Some protein surfaces ask a binder to do two things at once. This one, on the FixG C-terminal immunoglobulin-like domain-containing protein from an unclassified member of Candidatus Micrarchaeota, sets exposed greasy and aromatic side chains among charges of both signs. A binder has to cover the first without leaving the second unpaired. Every structure and every verdict on binding here comes from computation, not from an experiment.

The target sequence: MKIKYSHFPLSLRAFTRSELELTIEVENDDGQAYWIEADITLQNGLSLVPDSSLQKGRTRLGIVKEGEIKSKKLKIFSKTDPGEYKITLAVYAFDRDAVIANRQDKEITLRSERL

The starting binder, a 94-residue minibinder: NDKEEAERIAKKGMEVLYSKEMKDYYEEIEKNGSLIIKAKKIGEDTFYLGLNLTLNGRSEVLEYIAPESELTDPKVYYDFISFAIKRLFNMVKQ

Predicted complex (target, then binder):
């Protein structure tokens, strides 16, 4: 199982409410179908909802068949001072019986800058 | 109405439990516990979806953030809820 991520914009604008789009991509190069979920943890200053109240959440990427590539886009809302802010992804692959078959963690560092 | 849509999503989620493929899960829940599904709109196209399973006095919860399209497409939503129920059973039984 191969996991990639990207985000836009590349950096956050400090002091201003803004949005960032995170894309998570999973390639299933294993020999079985997986159900994929991602647990997302955000540093304070980032949020999964516009009112800044949610720093942890879980999202479904769904069933990824053998040889298939799927992606999920998420909006992340920010109001930050200048500095670095972390996003942690724990990506889980489950088999048909909902048993964990694989887990991979990714850490994404975002820079917040005054423009 | 966002509240009415969220209530419909939760109700439709419970209906997954009544499908033929979920019969064994339904019977276990009826005999030994309860399942509660709640939904709430938390963004423009984004919902919170919570599932709480109680069996024999033990409770486990799964909480998701999902786009509306995953909760309104019947095939996608069936797959989502049926998987979440299976996962909850594994969590409760360890």
């Amino acid at each position: 199982m191969k996991i990639k991520y990207s985000h836009f914009p590349l950096s956050l604008r400090a002091f201003t409410r803004s949005e960032l789009e995170l894309t998570i991509e999973v390639e299933n190069d294993d020999g079985q179908a997986y159900w994929i979920e991602a647990d997302i943890t955000l540093q304070n200053g980032l949020s999964l909802v516009p009112d800044s109240s949610l720093q942890k959440g879980r999202t479904r990427l769904g069933i990824v068949k053998e040889g298939e590539i799927k992606s999920k886009k998420l909006k992340i809302f920010s109001k930050t001072d200048p500095g670095e802010y972390k996003i942690t992804l724990a990506v889980y692959a489950f088999d048909r019986d909902a048993v964990i078959a694989n887990r991979q963690d990714k850490e994404i560092t975002l820079r917040s800058e005054r423009l | 109405n966002d509240k009415e849509e969220a209530e419909r999503i939760a109700k439709k989620g419970m209906e997954v439990l009544y499908s033929k493929e979920m019969k064994d899960y339904y019977e276990e829940i009826e005999k030994n516990g309860s399942l509660i599904i709640k939904a709430k709109k938390i963004g423009e196209d984004t919902f919170y979806l919570g599932l709480n399973l109680t069996l024999n006095g033990r409770s486990e919860v799964l909480e998701y953030i999902a786009p509306e399209s995953e909760l309104t497409d019947p095939k996608v939503y069936y797959d989502f809820i049926s998987f979440a129920i299976k996962r909850l059973f594994n969590m409760v039984k360890q």

On the target, Trp35, Phe94 and Ala98 form the greasy part of the site, with Leu48, Val49 and Leu54 at another edge. Around them sit Glu37, Arg58, Arg60, Lys72 and Asp97.

The starting binder meets this surface with a strand and two helices. Ile65 on the strand pairs backbone to backbone with target Arg58, while Tyr64 beside it hydrogen-bonds to Glu37. Glu70 forms salt bridges with Arg60 and Lys72. On the last helix, Phe80 and Phe83 cover Trp35, Arg87 pairs with Glu37, and Asn90 hydrogen-bonds to the backbone of Asp97 and Ala98. Each mutant below is compared with the parent, the best design so far.

## Mutant 1: L62E/N90A

This mutant places glutamate on the binding strand and alanine near the end of the last helix. It scores far below the parent, which stays in place. Leu62 only grazes target Arg58 in the parent; Glu62 forms a salt bridge with it but also sits near the like-charged Glu37. At the other site, Ala90 loses the hydrogen bonds that Asn90 makes to the backbone of Asp97 and Ala98. The loss of that polar contact probably hurts, though the two mutations cannot be separated.

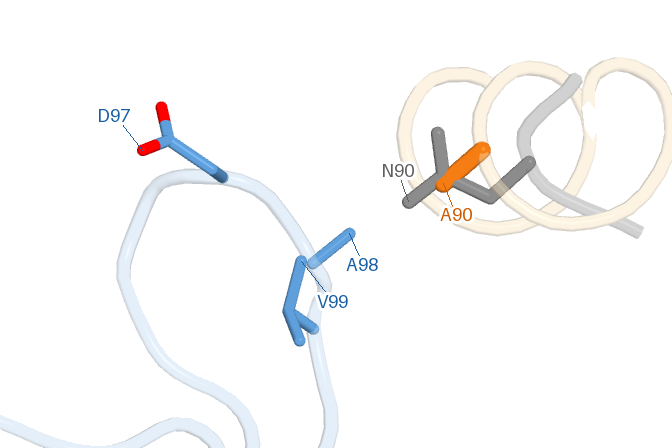
N90A in close-up, with the old side chain in gray, the new one in orange and target residues Asp97, Ala98 and Val99 in blue. Here and below, any dashes link polar atoms that lie close in one sampled model; the text goes by what most predictions agree on, which may be fewer bonds.

## Mutant 2: L62P/F80G

Here proline replaces Leu62 on the strand and glycine replaces Phe80 on the last helix. The pair is predicted to destabilize the complex by a wide margin, and the parent is kept. Phe80 packs against target Trp35 and Arg60, and Gly80 has almost nothing to offer them. Pro62 has no lasting contact with the target. Losing a whole aromatic side chain is a likely part of the cost, but proline in a strand may add to it.

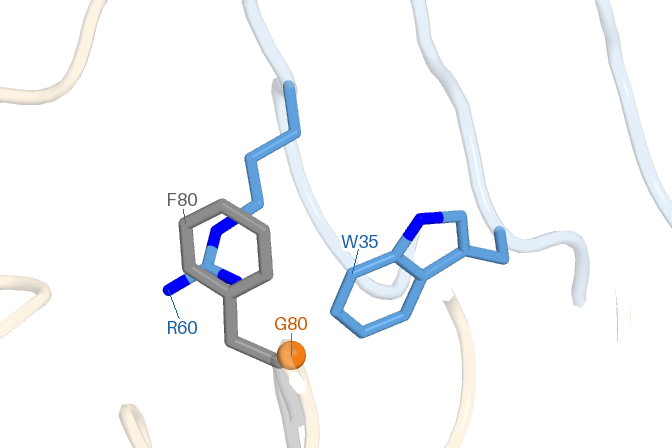
F80G beside target residues Trp35 and Arg60.

## Mutant 3: E70D/F80I

This mutant shortens the acid at position 70 and swaps the aromatic ring at 80 for a branched aliphatic chain. Predicted affinity falls, and the parent does not change. Ile80 still touches both Trp35 and Arg60. Asp70 keeps its salt bridge with target Lys72 but loses the one with Arg60, perhaps because its side chain is shorter. The loss of ring area at 80 could matter too.

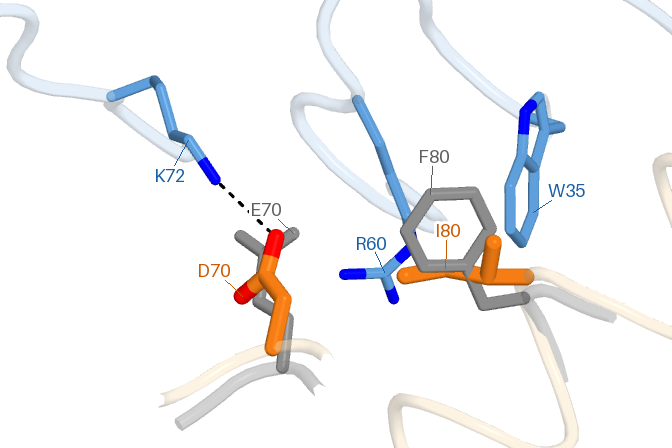
F80I and E70D, shown with target residues Trp35, Arg60 and Lys72.

## Mutant 4: F83M/K86Q

Both mutations lie on the last helix: methionine for Phe83, and neutral glutamine for Lys86. The mutant scores below the parent and is not carried forward. Phe83 rests on Trp35, Phe94 and Ala98 of the target, while Met83 keeps only Trp35 and Ala98. Gln86 settles against Ala98, which Lys86 hardly reaches. The new contact does not make up the difference, and the missing aromatic contact with Phe94 may be why.

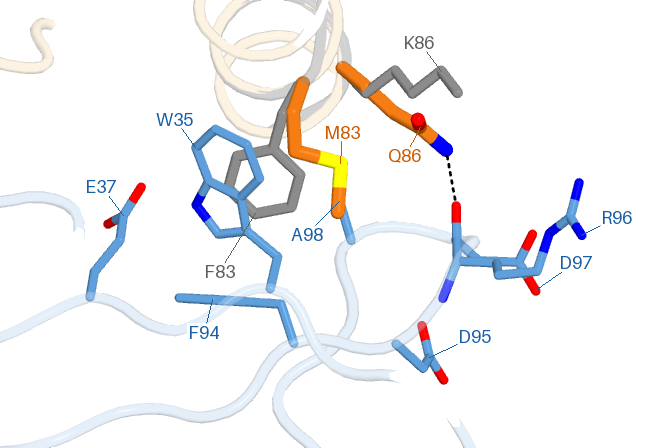
F83M and K86Q near target residues Trp35, Glu37, Phe94, Asp95, Arg96, Asp97 and Ala98.

## Mutant 5: Y64V/F80W

Valine takes the place of Tyr64 on the strand, and tryptophan takes the place of Phe80 on the helix. Predicted affinity decreases sharply, so the parent remains. The model of this mutant is too uncertain for its contacts to be read. What is known is the parent's side: Tyr64 hydrogen-bonds to target Glu37 and packs on Glu37 and Arg58. Valine cannot form that hydrogen bond through its side chain, a plausible reason for some of the loss.

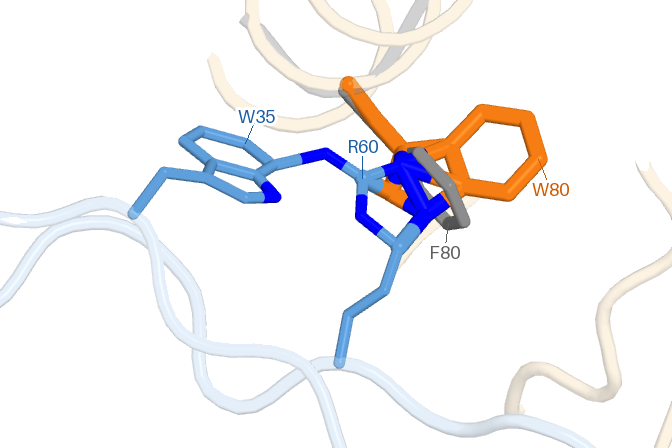
F80W facing target residues Trp35 and Arg60.

## Mutant 6: D79E/N90R

This mutant lengthens the acid at position 79 and puts arginine in place of Asn90. It scores above the parent and becomes the new parent, with both mutations carried forward. Glu79 lightly touches Trp35, Arg60 and Ile63 of the target, where Asp79 grazes only Trp35. Arg90 gives up the hydrogen bonds of Asn90 to the Asp97 and Ala98 backbone, but lies along Ala98 and Val99. Longer side chains that reach more of the target offer a reasonable explanation for the pair.

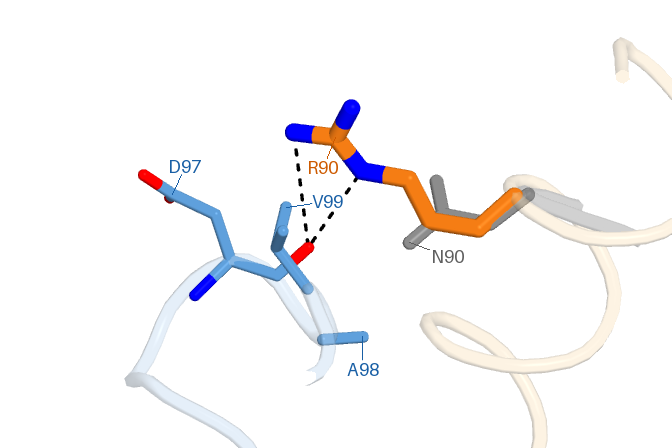
N90R alongside target residues Asp97, Ala98 and Val99.

## Mutant 7: Y18K/F83V

Lysine replaces Tyr18 on the first helix, and valine replaces Phe83 on the last. The pair is predicted to stabilize the complex, and both mutations enter the parent. Position 18 has no steady contact with the target before or after. Val83 touches only Trp35, having lost Phe94 and Ala98. Elsewhere, Glu70 now packs on target Arg60 and Glu79 on Ile63. These shifts do not clearly explain the gain, nor do they show which mutation brings it.

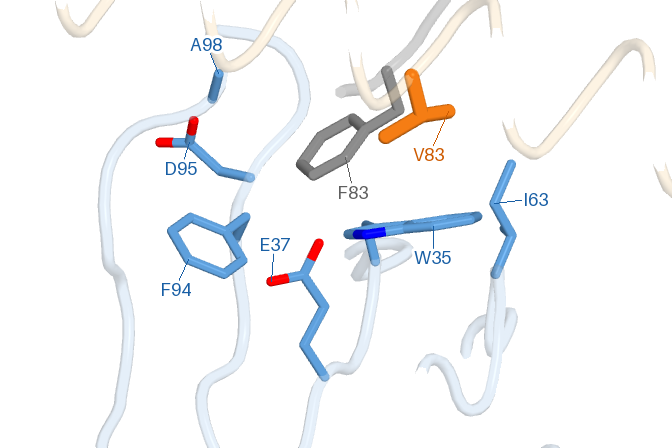
F83V with target residues Trp35, Glu37, Ile63, Phe94, Asp95 and Ala98.

## Mutant 8: E79Q/F80V

Glutamine replaces Glu79, and valine replaces its neighbor Phe80. Predicted affinity falls a long way, leaving the parent as it was. In the parent, Glu79 forms a salt bridge with target Arg60 and packs on Trp35 and Ile63, while Phe80 covers Trp35 and Arg60. The mutant's own contacts cannot be trusted. Glutamine is close to glutamate in size but has no charge to pair with Arg60, which may account for part of the drop.

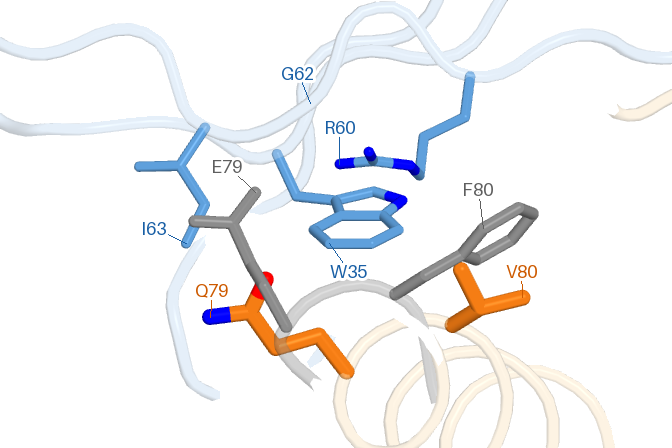
E79Q and F80V by target residues Trp35, Arg60, Gly62 and Ile63.

## Mutant 9: I42L/Y64Q

This mutant trades isoleucine for leucine in a loop and tyrosine for glutamine on the strand. It scores far below the parent and is dropped. Ile42 packs on target Val49, and Tyr64 holds Glu37 and Arg58. No reliable arrangement emerges for either new side chain. Glutamine can still hydrogen-bond but lacks the aromatic ring, so the loss of that ring is one possible cause.

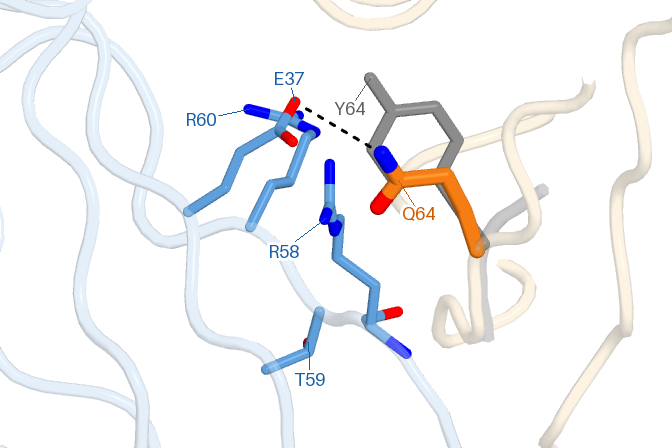
Y64Q next to target residues Glu37, Arg58, Thr59 and Arg60.

## Mutant 10: E79L/R87F

Two charged residues on the last helix become greasy: leucine at 79 and phenylalanine at 87. The mutant is predicted to destabilize the complex strongly, and the parent holds. Glu79 pairs with target Arg60, and Arg87 pairs with Glu37 while packing on Phe94 and Ala98. The model gives no dependable view of the replacements. Neither can form a salt bridge, so both target charges probably lose a partner.

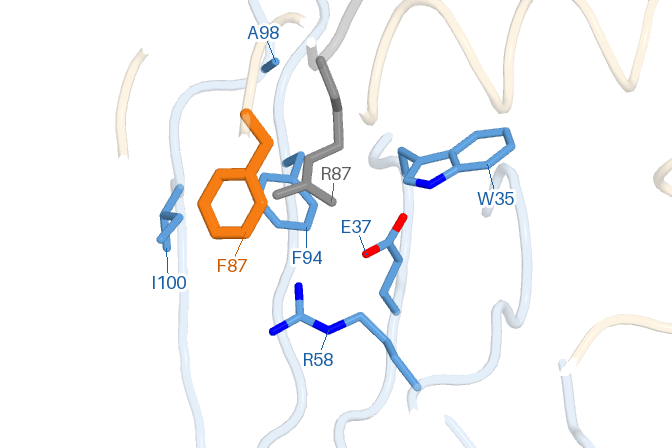
R87F and target residues Trp35, Glu37, Arg58, Phe94, Ala98 and Ile100.

## Mutant 11: R87A/R90M

Alanine replaces Arg87 and methionine replaces Arg90, both near the end of the last helix. Predicted affinity drops heavily, and neither mutation is kept. Ala87 has no steady hold on the target, whereas Arg87 touches Glu37, Phe94 and Ala98. Met90 still meets Val99 but not Ala98. Glu79 also loses its salt bridge with Arg60. The simplest inference is that alanine is too small to fill the place of Arg87.

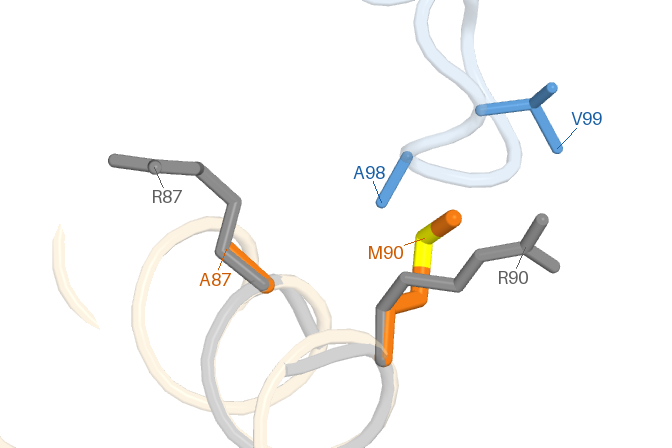
R87A and R90M near target residues Ala98 and Val99, with the old binder laid onto the new pose.

## Mutant 12: E79R/F80L

Arginine takes over from Glu79, and leucine from Phe80. The result scores far below the parent, which is retained. Glu79 pairs with target Arg60, and Phe80 packs on that same arginine and on Trp35. The new contacts are too poorly defined to describe. Reversing the charge at 79 puts a positive side chain where the target is already positive, and repulsion is a likely penalty.

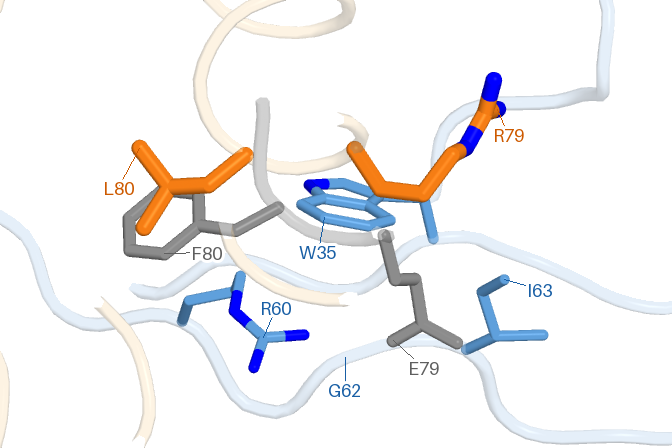
E79R and F80L around target residues Trp35, Arg60, Gly62 and Ile63.

## Mutant 13: L62W/E70W

Tryptophan goes in twice, for Leu62 on the strand and for Glu70 on the third helix. Predicted affinity decreases by a large amount, and the parent stands. Leu62 barely meets target Arg58, but Glu70 forms salt bridges with Arg60 and Lys72. The modelled interface is not clear enough to show where the tryptophans go. Trp70 has no negative charge for those two basic residues, which probably contributes.

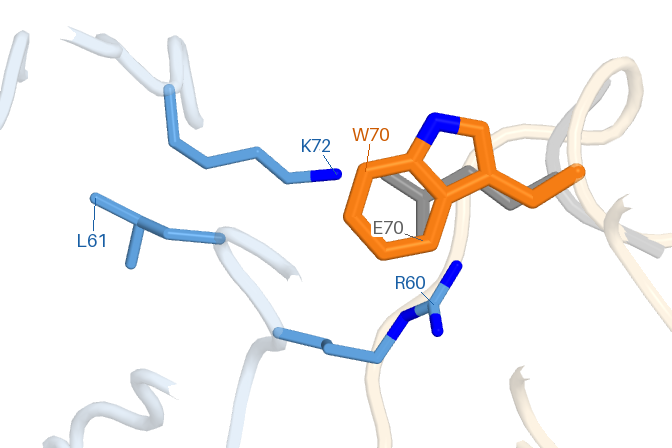
E70W set against target residues Arg60, Leu61 and Lys72.

## Mutant 14: E79F/R87L

Phenylalanine replaces Glu79 and leucine replaces Arg87. This pair is predicted to destabilize the complex severely, so the parent carries on. The binder sits differently on the target: Phe79 packs on Ala33, Tyr34, Ile63, Asp95 and Arg96, and Leu87 on Phe94 and Ala98. Both salt bridges, Glu79 to Arg60 and Arg87 to Glu37, are gone. Their loss may have loosened the original placement.

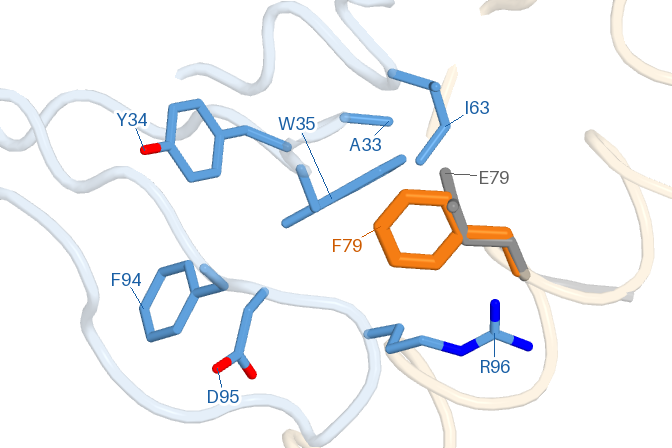
E79F with target residues Ala33, Tyr34, Trp35, Ile63, Phe94, Asp95 and Arg96, the old binder laid onto the new pose.

## Mutant 15: V83F/R90H

Phenylalanine returns at position 83, and histidine replaces Arg90. The mutant scores below the parent, and position 83 remains valine. Phe83 regains Phe94 and Ala98 of the target in addition to Trp35. His90 hydrogen-bonds to the Asp97 backbone and packs on Asp97 and Ala98, but no longer reaches Val99. Pro67 also loses Lys72. Judged by contacts at 83 alone, a gain would seem possible, so the shorter reach of histidine is at best a partial explanation.

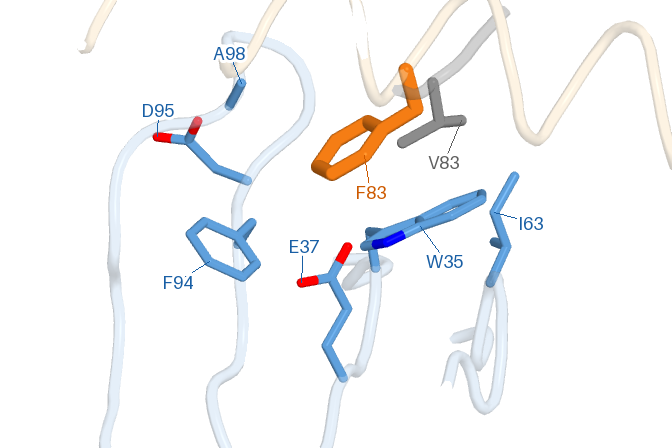
V83F against target residues Trp35, Glu37, Ile63, Phe94, Asp95 and Ala98.

## Mutant 16: V83F/R87I

Phenylalanine again replaces Val83, this time with isoleucine in place of Arg87. Predicted affinity increases, and both mutations join the parent. Phe83 packs on Trp35, Phe94, Arg96 and Ala98 of the target. Ile87 keeps Phe94 but gives up the salt bridge with Glu37, and Glu70 loses Arg60. In return, Arg90 gains a hydrogen bond to the Asp97 backbone. The broader greasy contact around Phe83 may outweigh the lost charge pairs, though only the combination is tested.

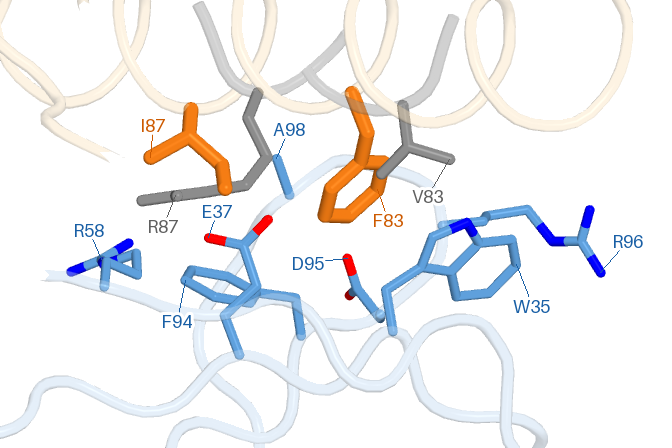
R87I and V83F with target residues Trp35, Glu37, Arg58, Phe94, Asp95, Arg96 and Ala98.

## Mutant 17: L62W/R90L

Tryptophan replaces Leu62, and leucine replaces Arg90. The mutant scores far below the parent and is set aside. Trp62 packs on target Arg58, just as Leu62 does. Leu90 keeps Ala98 but loses Val99 and the hydrogen bond to the Asp97 backbone. Glu70 regains its salt bridge with Arg60, yet Pro67 loses Lys72. An uncharged, shorter side chain at 90 is a plausible weak point.

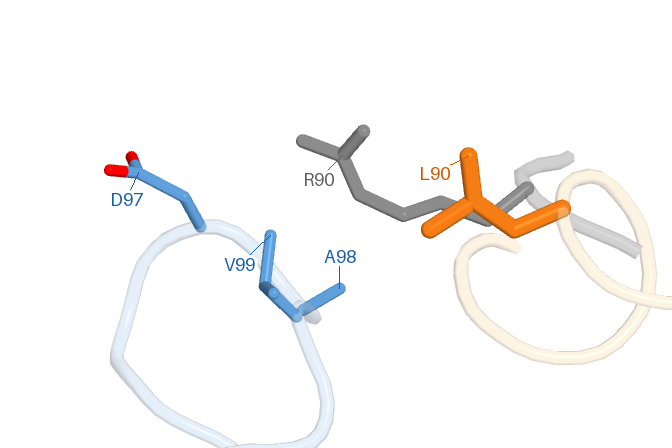
R90L near target residues Asp97, Ala98 and Val99.

## The best design and what this target wants

The overall best is the V83F/R87I mutant, predicted to bind far better than the starting design. It differs from the start by Y18K, D79E, R87I and N90R, with position 83 back to phenylalanine.

The final binder: NDKEEAERIAKKGMEVLKSKEMKDYYEEIEKNGSLIIKAKKIGEDTFYLGLNLTLNGRSEVLEYIAPESELTDPKVYYEFISFAIKILFRMVKQ

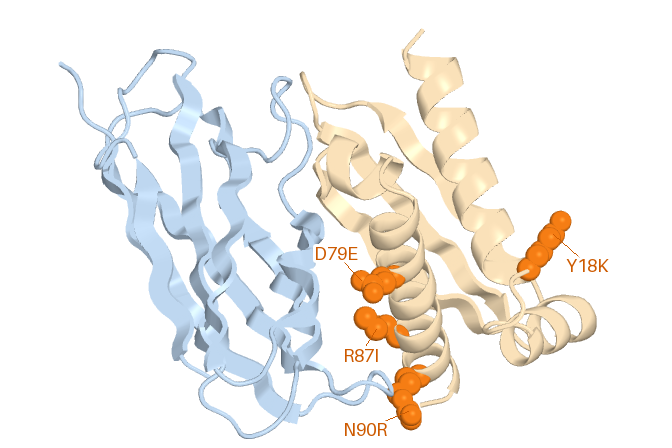
The whole final complex, target in pale blue and binder in pale orange, with the side chains that differ from the start as orange spheres.

The predictions favor an aromatic center on the last helix. Phe80 is the steadiest case: glycine, isoleucine, tryptophan, valine and leucine all appear only in mutants that score lower. Position 83 depends more on its surroundings. Valine is accepted once, and phenylalanine returns successfully with Ile87 but not with His90.

Around that center, the target's basic residues call for acids. Glu79 faces Arg60, and every mutant that replaces it, whether with a neutral, greasy or positive side chain, falls far behind. Glu70 faces Lys72, and neither aspartate nor tryptophan improves on it in the pairs tested. On the strand, Tyr64 suits Glu37 and Arg58 better than valine or glutamine appears to.

Position 90 favors a long, positive side chain that reaches Ala98 and Val99 near Asp97; alanine, methionine, histidine and leucine all come in losing pairs. Position 87 is subtler: isoleucine succeeds beside Phe83, while alanine, leucine and phenylalanine fail in other company. Leu62 is best left alone, since glutamate, proline and tryptophan bring no gain.

The things to avoid are shrinking the aromatic center, leaving Arg60 or Lys72 without an acid, and placing a positive charge at 79. Because every mutant changes two residues at once, these are preferences suggested by the predictions, not effects proven one residue at a time.